The target was a MoaD/ThiS family protein from Thermoprotei.

Target sequence: MVKIKYIGYLAELAGRREEEFKINGKVKVKKLIEQRIKKGLEELVILVNGLPGSLETLVDDDDIVSILPVISGG

Starting antibody Fv, with heavy (HC) and light (LC) chains each numbered sequentially: VH: QVQLVQSGAEVKKPGASVKVSCKASGYTFTDFMMHWVRQAPGQGLEWMGYIKPKSGNTKYHQNFKDRVTMTRDTSISTAYMELSRLRSDDTAVYYCAREMDEDIGGPFFAYWGQGTTVTVSS VL: DIVMSQSPSSLSASVGDRVTITCKSSQSLNYSNPGYVFLAWYQQKPGKSPKLLIYWASNLASGVPDRFSGSGSGTDFTLTISSLQPEDFATYYCQQLGSDVTFGQGTKLEIK

Predicted structure:
């Protein structure tokens, strides 16, 4: 199953710290999270298996996706 | 407390293989990726790849793709790194490393094993 | 293939000195979000594993003293130790994360 981790305040917005989906073939990260995070999707940082990704990254059934909040400043 | 405890030092001949273990404790083993990094004597750190402990799937750095195999046993929370066709320049300390805690969610290596010295001598 | 270059390669200093170590990447480490810089700093003492000091270029890792600071964005990054302590003599590595992981060659900080 693909695992989605919602980091920081995103856990409250998503209503959970993590969730798992069974998927067949590859699916975009956006498709997996859009029902949980309604606003600000384009500003989120996406990690796929600990490396930089995006909403357009294709993931498969064993991937780990971390959704990190916007960091102010820097 | 997160701990990563590695197997002991090894001495190998060129052409042999070595398998290093990394036993994890203090967290849910399948929730975090496990990375492997090596360091030749007097040299810097070299990333070898990672394993996803839940599925067993891996990503290897191009330099090791043909010789490295990373595996795990989830029943004992242990990751393994096997390097085959050893050469003298594979002499190094081999580390396992885990990413940061979930509340930070960063991909950087917050926890490291103590290292395993592998010596390849002819 | 991102190259990470550290400067200097080695450095002698005394307790109490201010120390600055630099790291330069061959490509920007900000990627698509300028608030996240995919750079970390590690400390390694002889015979020991590396220890994470700084993440996201400027955030102190848990338990790291505030005399350590990180700065920079894009391709140019700095680790600063404001007042060197005896326990700070070590080798320091920067690290990038992208399609793979690359470390700088290291900066060895020695007692003068």
């Amino acid at each position: 199953m693909v695992k989605i981790k919602y980091i920081g305040y995103l856990a409250e917005l998503a209503g959970r710290r993590e969730e798992e989906f069974k998927i067949n073939g590859k699916v975009k990260v956006k498709k997996l999270i859009e029902q949980r995070i309604k606003k600000g999707l384009e500003e989120l940082v996406i990690l796929v298996n600990g490396l930089p990704g995006s909403l357009e990254t294709l993931v498969d059934d064993d991937d780990i996706v971390s959704i990190l909040p916007v960091i102010s400043g820097g | 407390q997160v701990q990563l405890v590695q197997s002991g030092a090894e001495v190998k001949k060129p052409g042999a293989s070595v398998k290093v273990s990394c036993k994890a404790s203090g967290y849910t083993f399948t929730d975090f990726m496990m990375h492997w990094v090596r360091q030749a004597p007097g040299q810097g750190l070299e990333w070898m790849g990672y394993i996803k402990p839940k599925s067993g799937n891996t990503k290897y750095h191009q330099n090791f793709k043909d010789r490295v195999t990373m595996t795990r046993d989830t029943s004992i929370s242990t990751a393994y790194m096997e390097l085959s066709r050893l050469r003298s320049d594979d002499t190094a300390v081999y580390y396992c490393a885990r990413e940061m805690d979930e509340d930070i969610g960063g991909p950087f290596f917050a926890y490291w094993g103590q290292g395993t010295t592998v010596t390849v001598s002819s | 293939d991102i190259v990470m270059s550290q400067s200097p390669s080695s450095l002698s200093a005394s307790v109490g000195d201010r120390v600055t170590i630099t790291c330069k990447s061959s490509q920007s480490l900000n990627y698509s979000n300028p608030g996240y810089v995919f750079l970390a700093w590690y400390q390694q003492k002889p015979g020991k594993s590396p220890k994470l000091l700084i993440y996201w270029a400027s955030n102190l890792a848990s338990g790291v003293p505030d005399r350590f600071s990180g700065s920079g964005s894009g391709t140019d990054f700095t680790l600063t130790i404001s007042s060197l302590q005896p326990e700070d003599f070590a080798t320091y590595y920067c690290q990038q994360l992208g399609s793979d992981v690359t470390f700088g060659q290291g900066t060895k900080l020695e007692i003068k």

All structures and changes in binding described here were predicted, and none was measured.

The first design changed HC tyrosine 50 to valine and LC tyrosine 36 to valine. HC Tyr50 had rested against target Asn49, while LC Tyr36 had covered target Val45, Leu68, Pro69 and Ile71 and hydrogen-bonded to the Pro69 backbone. The pair came out far behind the starting baseline in the prediction, with no reliable binding pose. Valine has neither tyrosine's reach nor its hydroxyl, so it may have left that hydrophobic patch uncovered, though either substitution could have been responsible.

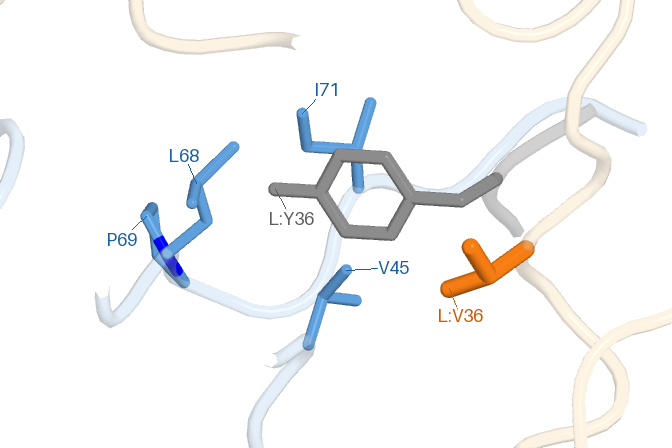
LC tyrosine 36 to valine, with the old side chain gray, the new one orange, and target Val45, Leu68, Pro69 and Ile71 blue. These views use one predicted model apiece and draw its polar contacts as dashes; the text goes by what most predictions agree on, which may be fewer bonds.

The next design combined HC methionine 33 to threonine, HC asparagine 57 to histidine and LC glycine 35 to tyrosine. The methionine had contacted target Asn49, the asparagine had hydrogen-bonded to target Asp62, and the glycine had grazed target Ile71. This set was predicted to be strongly deleterious. The antibody could not be placed with confidence, so a disturbed fit around Asn49 and Asp62 was only one possible cause.

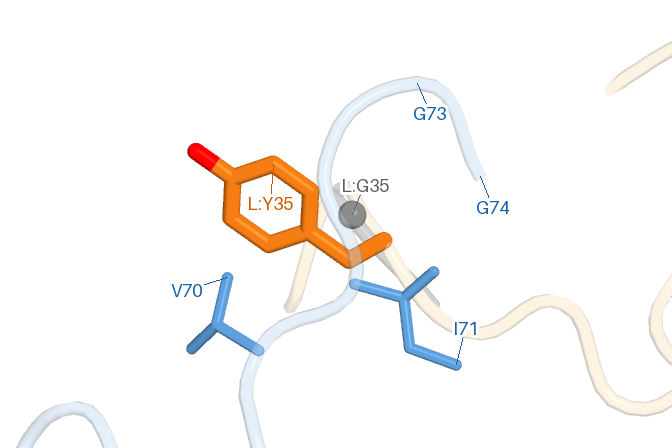
LC glycine 35 to tyrosine, beside target Val70, Ile71, Gly73 and Gly74.

On the LC, glycine 35 to tryptophan, tyrosine 36 to phenylalanine and glycine 98 to methionine were tried together. Gly35 and Tyr36 had lain at the patch around target Ile71, and Gly98 had just reached target Leu51 and Pro52. By the score, the result was far inferior to the baseline, and its pose was uncertain. Phenylalanine lacks the hydroxyl for a hydrogen bond to target Pro69, but that loss could not be separated from the glycine replacements.

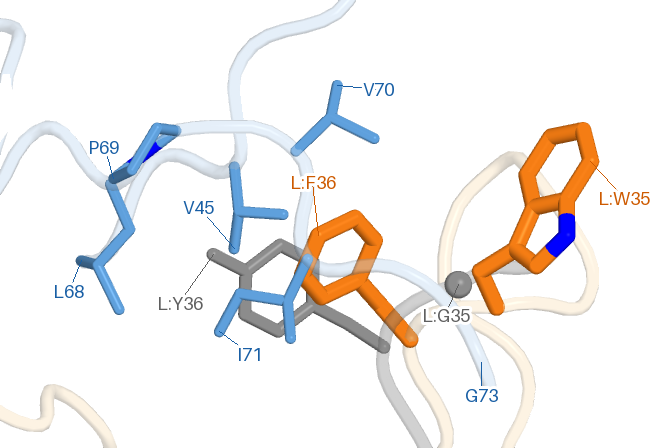
LC tyrosine 36 to phenylalanine and glycine 35 to tryptophan, with target Val45, Leu68, Pro69, Val70, Ile71 and Gly73.

LC phenylalanine 38 to leucine was tested alone, replacing a CDR-L1 ring that had lain against target Leu47 and Pro52. It came out behind in the prediction. No dependable structure emerged, but since leucine is also hydrophobic, the ring's size and flat face probably mattered.

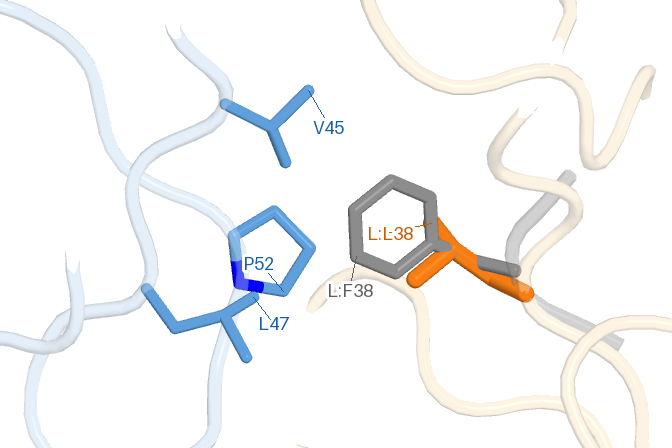
LC phenylalanine 38 to leucine, near target Val45, Leu47 and Pro52.

In CDR-L3, LC leucine 97 to valine was paired with LC glycine 98 to leucine. Both original residues had lightly touched target Leu51 and Pro52, and Leu97 had also brushed target Gly50. The prediction put this design far behind the baseline and left its contacts unresolved. A beta-branched residue next to a newly bulky one may have distorted the loop.

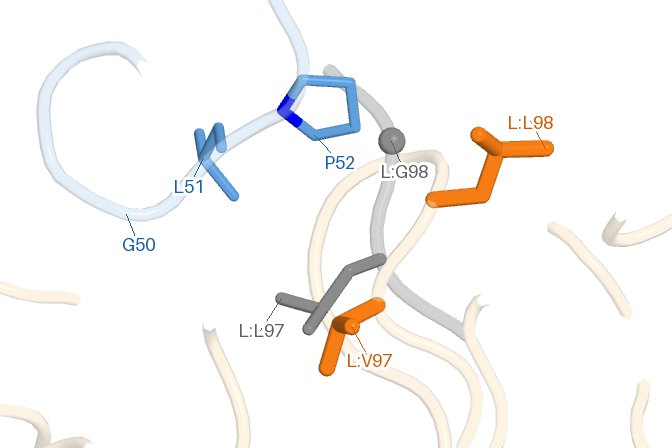
LC leucine 97 to valine and glycine 98 to leucine, facing target Gly50, Leu51 and Pro52.

LC valine 101 to isoleucine altered a CDR-L3 position with no consistent target contact. It was predicted to be neutral, and the baseline was kept. Isoleucine did not engage the target either, which probably explained the tolerance. Elsewhere, LC Leu97 settled against target Leu51, while HC Asn57 lost its packing with target Asp62.

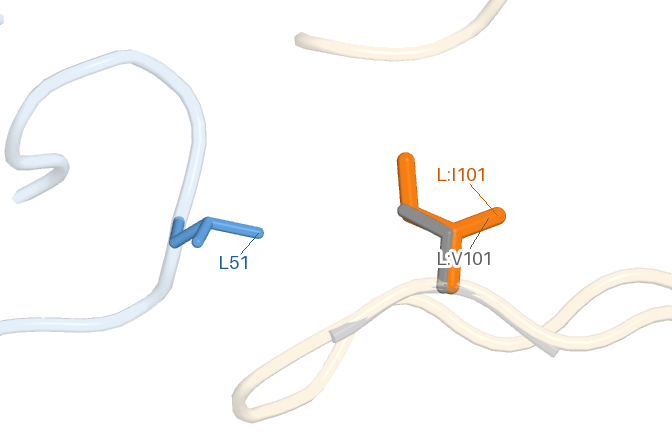
LC valine 101 to isoleucine, shown with target Leu51.

Another design changed HC methionine 33 to histidine, HC lysine 52 to asparagine and LC tyrosine 31 to tryptophan. Both HC residues had touched target Asn49, Lys52 had formed salt bridges with target Asp62 and Asp63, and LC Tyr31 had leaned on target Pro52. The combination was much inferior by the score and gave no trustworthy pose. Removing a positive charge from beside the aspartates was a plausible cost, although it was not tested alone.

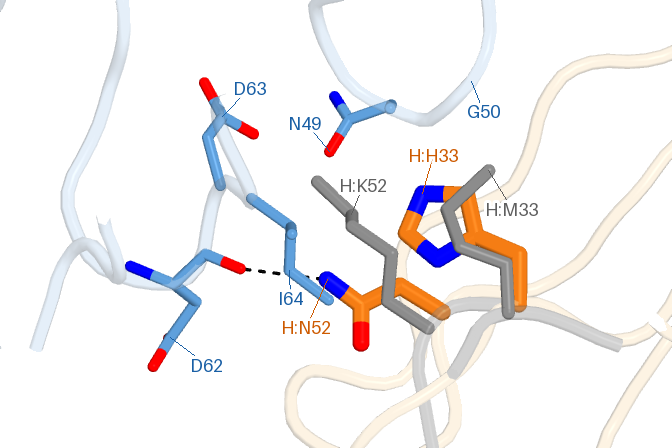
HC lysine 52 to asparagine and methionine 33 to histidine, with target Asn49, Gly50, Asp62, Asp63 and Ile64.

LC glycine 98 to lysine was a single substitution at the position bordering target Leu51 and Pro52. It was predicted to be deleterious. The complex was too uncertain to show where the lysine went, but a charged amine would likely be a poor partner for those nonpolar residues.

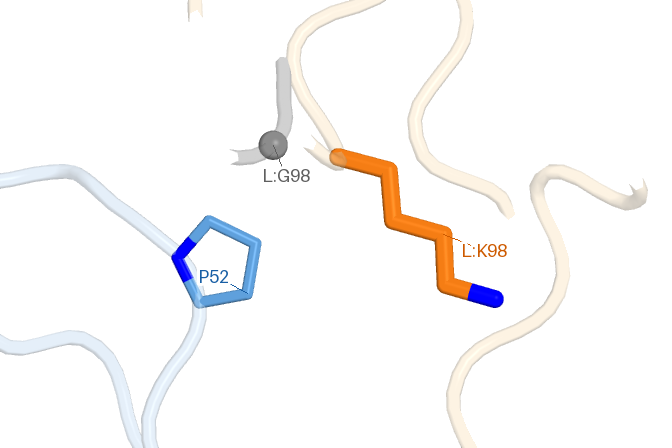
LC glycine 98 to lysine, next to target Pro52.

HC methionine 33 to tyrosine was then combined with HC serine 55 to lysine. Met33 had sat against target Asn49, and Ser55 had hydrogen-bonded to target Asp62. This design fell far behind in the prediction, without a well-defined complex. Lysine near an aspartate might look attractive, but the short serine may have suited the spacing better, or the tyrosine may have crowded Asn49.

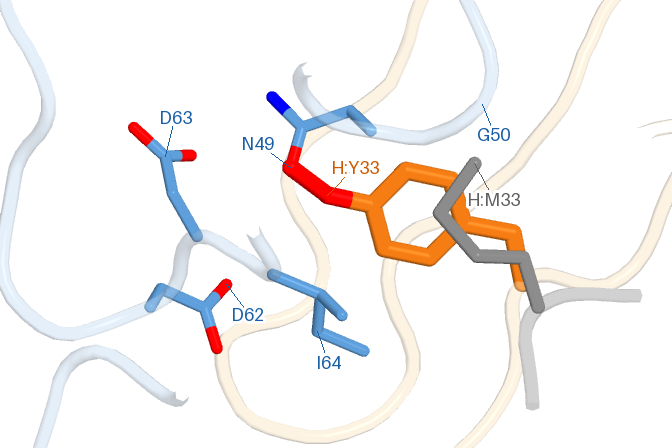
HC methionine 33 to tyrosine, among target Asn49, Gly50, Asp62, Asp63 and Ile64.

Next came HC aspartate 31 to tryptophan, LC leucine 97 to tyrosine and LC serine 99 to aspartate. HC Asp31 had made a salt bridge with target Lys3 and a backbone hydrogen bond to target Lys5, while lying near the like-charged target Glu18. The LC residues had skimmed the target loop around Leu51. The predicted effect was strongly deleterious. With no credible pose to inspect, the lost charge pair and the added bulk both remained possible explanations.

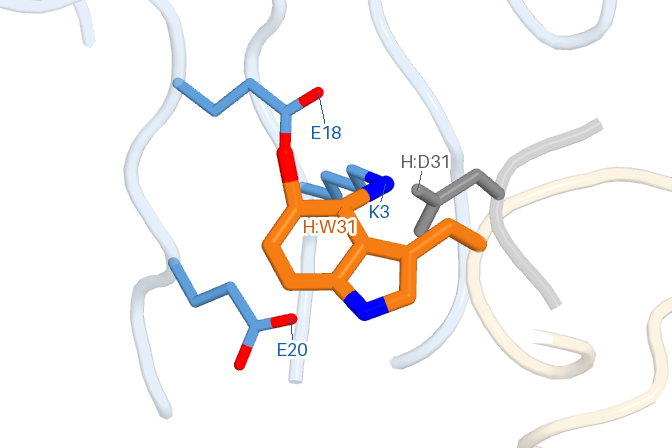
HC aspartate 31 to tryptophan, with target Lys3, Glu18 and Glu20.

LC glycine 98 to tyrosine was another single substitution at the edge of target Leu51 and Pro52. It came out far ahead in the prediction and became the baseline. The new ring lay against Pro52, and LC Tyr31 gained contact with target Val45 and hydrogen bonds to the backbones of target Ile46 and Gly53. Meanwhile, HC Tyr50 and HC Lys59 lost their packing against target Asn49 and Leu51, respectively. Aromatic rings pair well with proline, which could explain why tyrosine helped where lysine had hurt. The methionine and leucine designs were consistent with that reading, though they carried other substitutions.

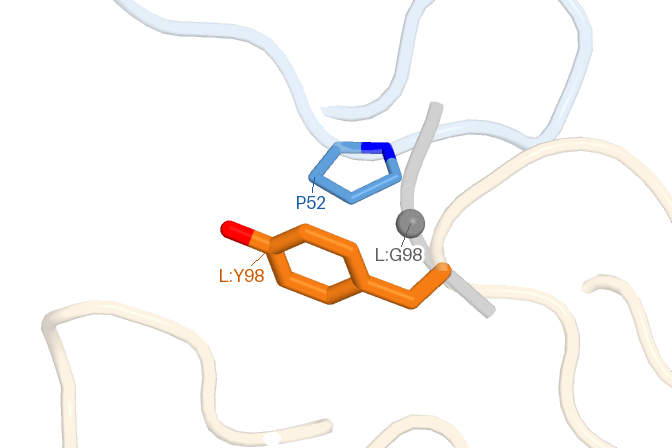
LC glycine 98 to tyrosine, next to target Pro52.

On that baseline, LC tyrosine 55 to valine changed a framework residue that had made no lasting contact with the target. The score ranked it far inferior. Valine made no steady contact either, and HC Glu99 gained a salt bridge with target Lys5, so the contacts did not explain the drop. The tyrosine may have supported the neighboring binding loops.

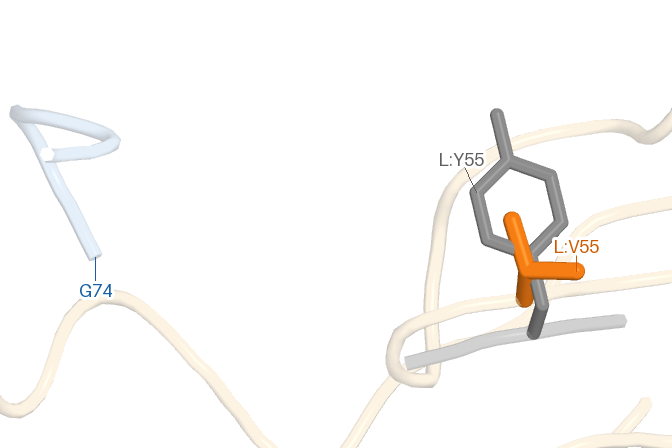
LC tyrosine 55 to valine, shown with target Gly74.

HC glutamate 102 to tyrosine and HC aspartate 103 to tryptophan, both in CDR-H3, were combined with LC phenylalanine 38 to isoleucine. The glutamate had formed a salt bridge with target Lys5 near target Glu18, the aspartate had grazed target Ile7 and Gly8, and the phenylalanine had spanned target Leu47 and Pro52. The design was predicted to be highly deleterious. HC Tyr102 lay against target Lys5 and Ile64 without the salt bridge, HC Trp103 made only glancing contact, and LC Ile38 kept Pro52 but lost Leu47. Both losses may have contributed, the latter echoing the earlier leucine at LC 38.

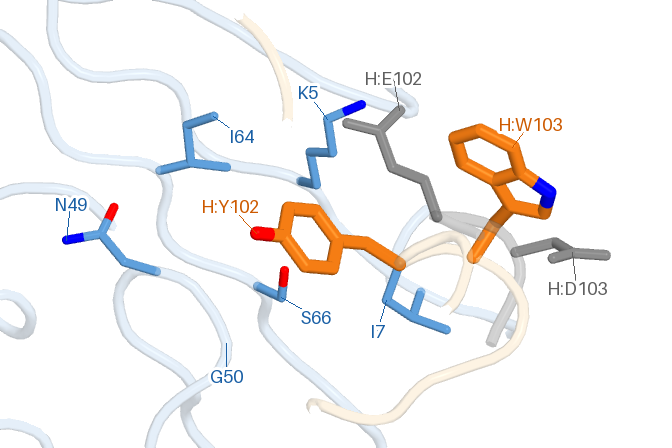
HC glutamate 102 to tyrosine and aspartate 103 to tryptophan, with the old binder overlaid on the new pose beside target Lys5, Ile7, Asn49, Gly50, Ile64 and Ser66.

HC glycine 105 to proline was paired with LC proline 34 to serine. The glycine had only brushed target Ile7, Leu47 and Leu68, and the LC proline had lacked a steady partner. This design was superior by the score, and both substitutions were carried forward. HC Pro105 nestled against target Leu47, Ser66 and Leu68, while LC Ser34 touched target Val70 and made a backbone-to-backbone hydrogen bond with target Ile71. HC Pro107 gained contact with target Leu51, and HC Asp31 lost its interactions with target Lys3, Lys5 and Glu18. The added proline probably filled space over the target's strands, while serine offered a backbone NH that proline lacks. Their separate contributions were unknown.

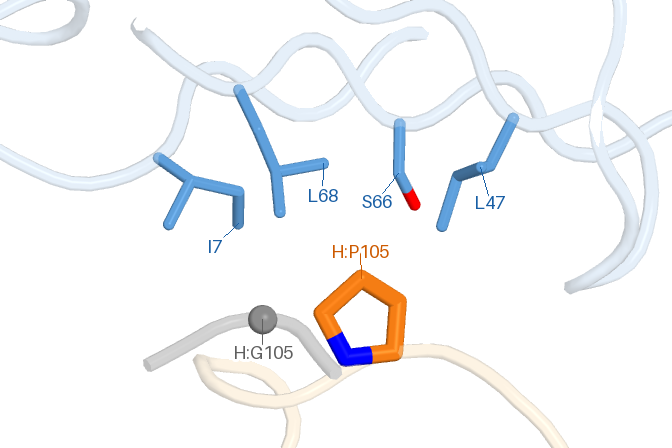
HC glycine 105 to proline, with target Ile7, Leu47, Ser66 and Leu68.

A further design combined HC glutamate 102 to aspartate, HC proline 107 to histidine and LC leucine 97 to asparagine. In this baseline, the glutamate had sat near target Glu18 without its earlier salt bridge, the proline had contacted target Leu51, and the leucine had grazed target Leu51 and Pro52. The set came out ahead in the prediction and was kept. HC Asp102 formed a salt bridge with target Lys5, HC His107 lay against target Gly50 and Leu51, and LC Asn97 remained peripheral. LC Tyr36 also regained packing against target Pro69. The shorter acid may have positioned its charge better, though no substitution was isolated.

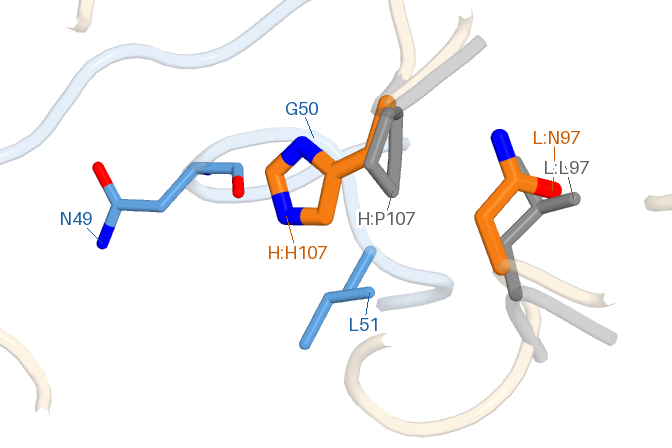
HC proline 107 to histidine and LC leucine 97 to asparagine, near target Asn49, Gly50 and Leu51.

That design was the best overall, far superior to the start by the score and with a confidently predicted interface. It carried HC Asp102, Pro105 and His107 together with LC Ser34, Asn97 and Tyr98.

Final sequence: VH: QVQLVQSGAEVKKPGASVKVSCKASGYTFTDFMMHWVRQAPGQGLEWMGYIKPKSGNTKYHQNFKDRVTMTRDTSISTAYMELSRLRSDDTAVYYCAREMDDDIPGHFFAYWGQGTTVTVSS VL: DIVMSQSPSSLSASVGDRVTITCKSSQSLNYSNSGYVFLAWYQQKPGKSPKLLIYWASNLASGVPDRFSGSGSGTDFTLTISSLQPEDFATYYCQQNYSDVTFGQGTKLEIK

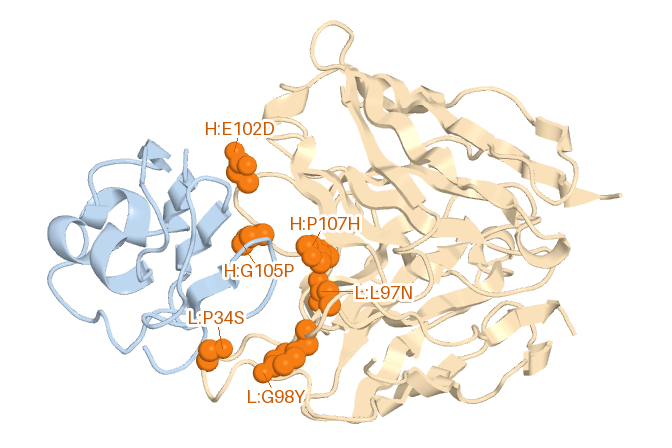
The whole final complex, with the target pale blue, the binder pale orange and side chains that differ from the start as orange spheres.

Overall, the predictions favored aromatic side chains over this target's nonpolar surface: LC Tyr98 on Pro52, LC Phe38 across Leu47 and Pro52, and LC Tyr31 and Tyr36 around Val45, where they also hydrogen-bonded to the target backbone. Single substitutions supported Tyr98 and Phe38 most directly. Combined changes favored compact packing by HC Pro105 over the target's strands, HC His107 against target Gly50 and Leu51, and a backbone at LC 34 able to pair with target Ile71.

On the polar side, the preferred models matched charges. HC Lys52 faced target Asp62 and Asp63, with HC Ser55 and Asn57 hydrogen-bonding to Asp62, while HC Asp31, Lys54 and Asp102 paired with target Lys3, Glu20 and Lys5, respectively. The predictions disfavored lysine at LC 98, a smaller aliphatic residue at LC 38 and valine in place of framework LC Tyr55. Designs that replaced LC Tyr36 or HC Met33, or removed a salt-bridging charge, also fell behind, although that evidence came only from combined substitutions.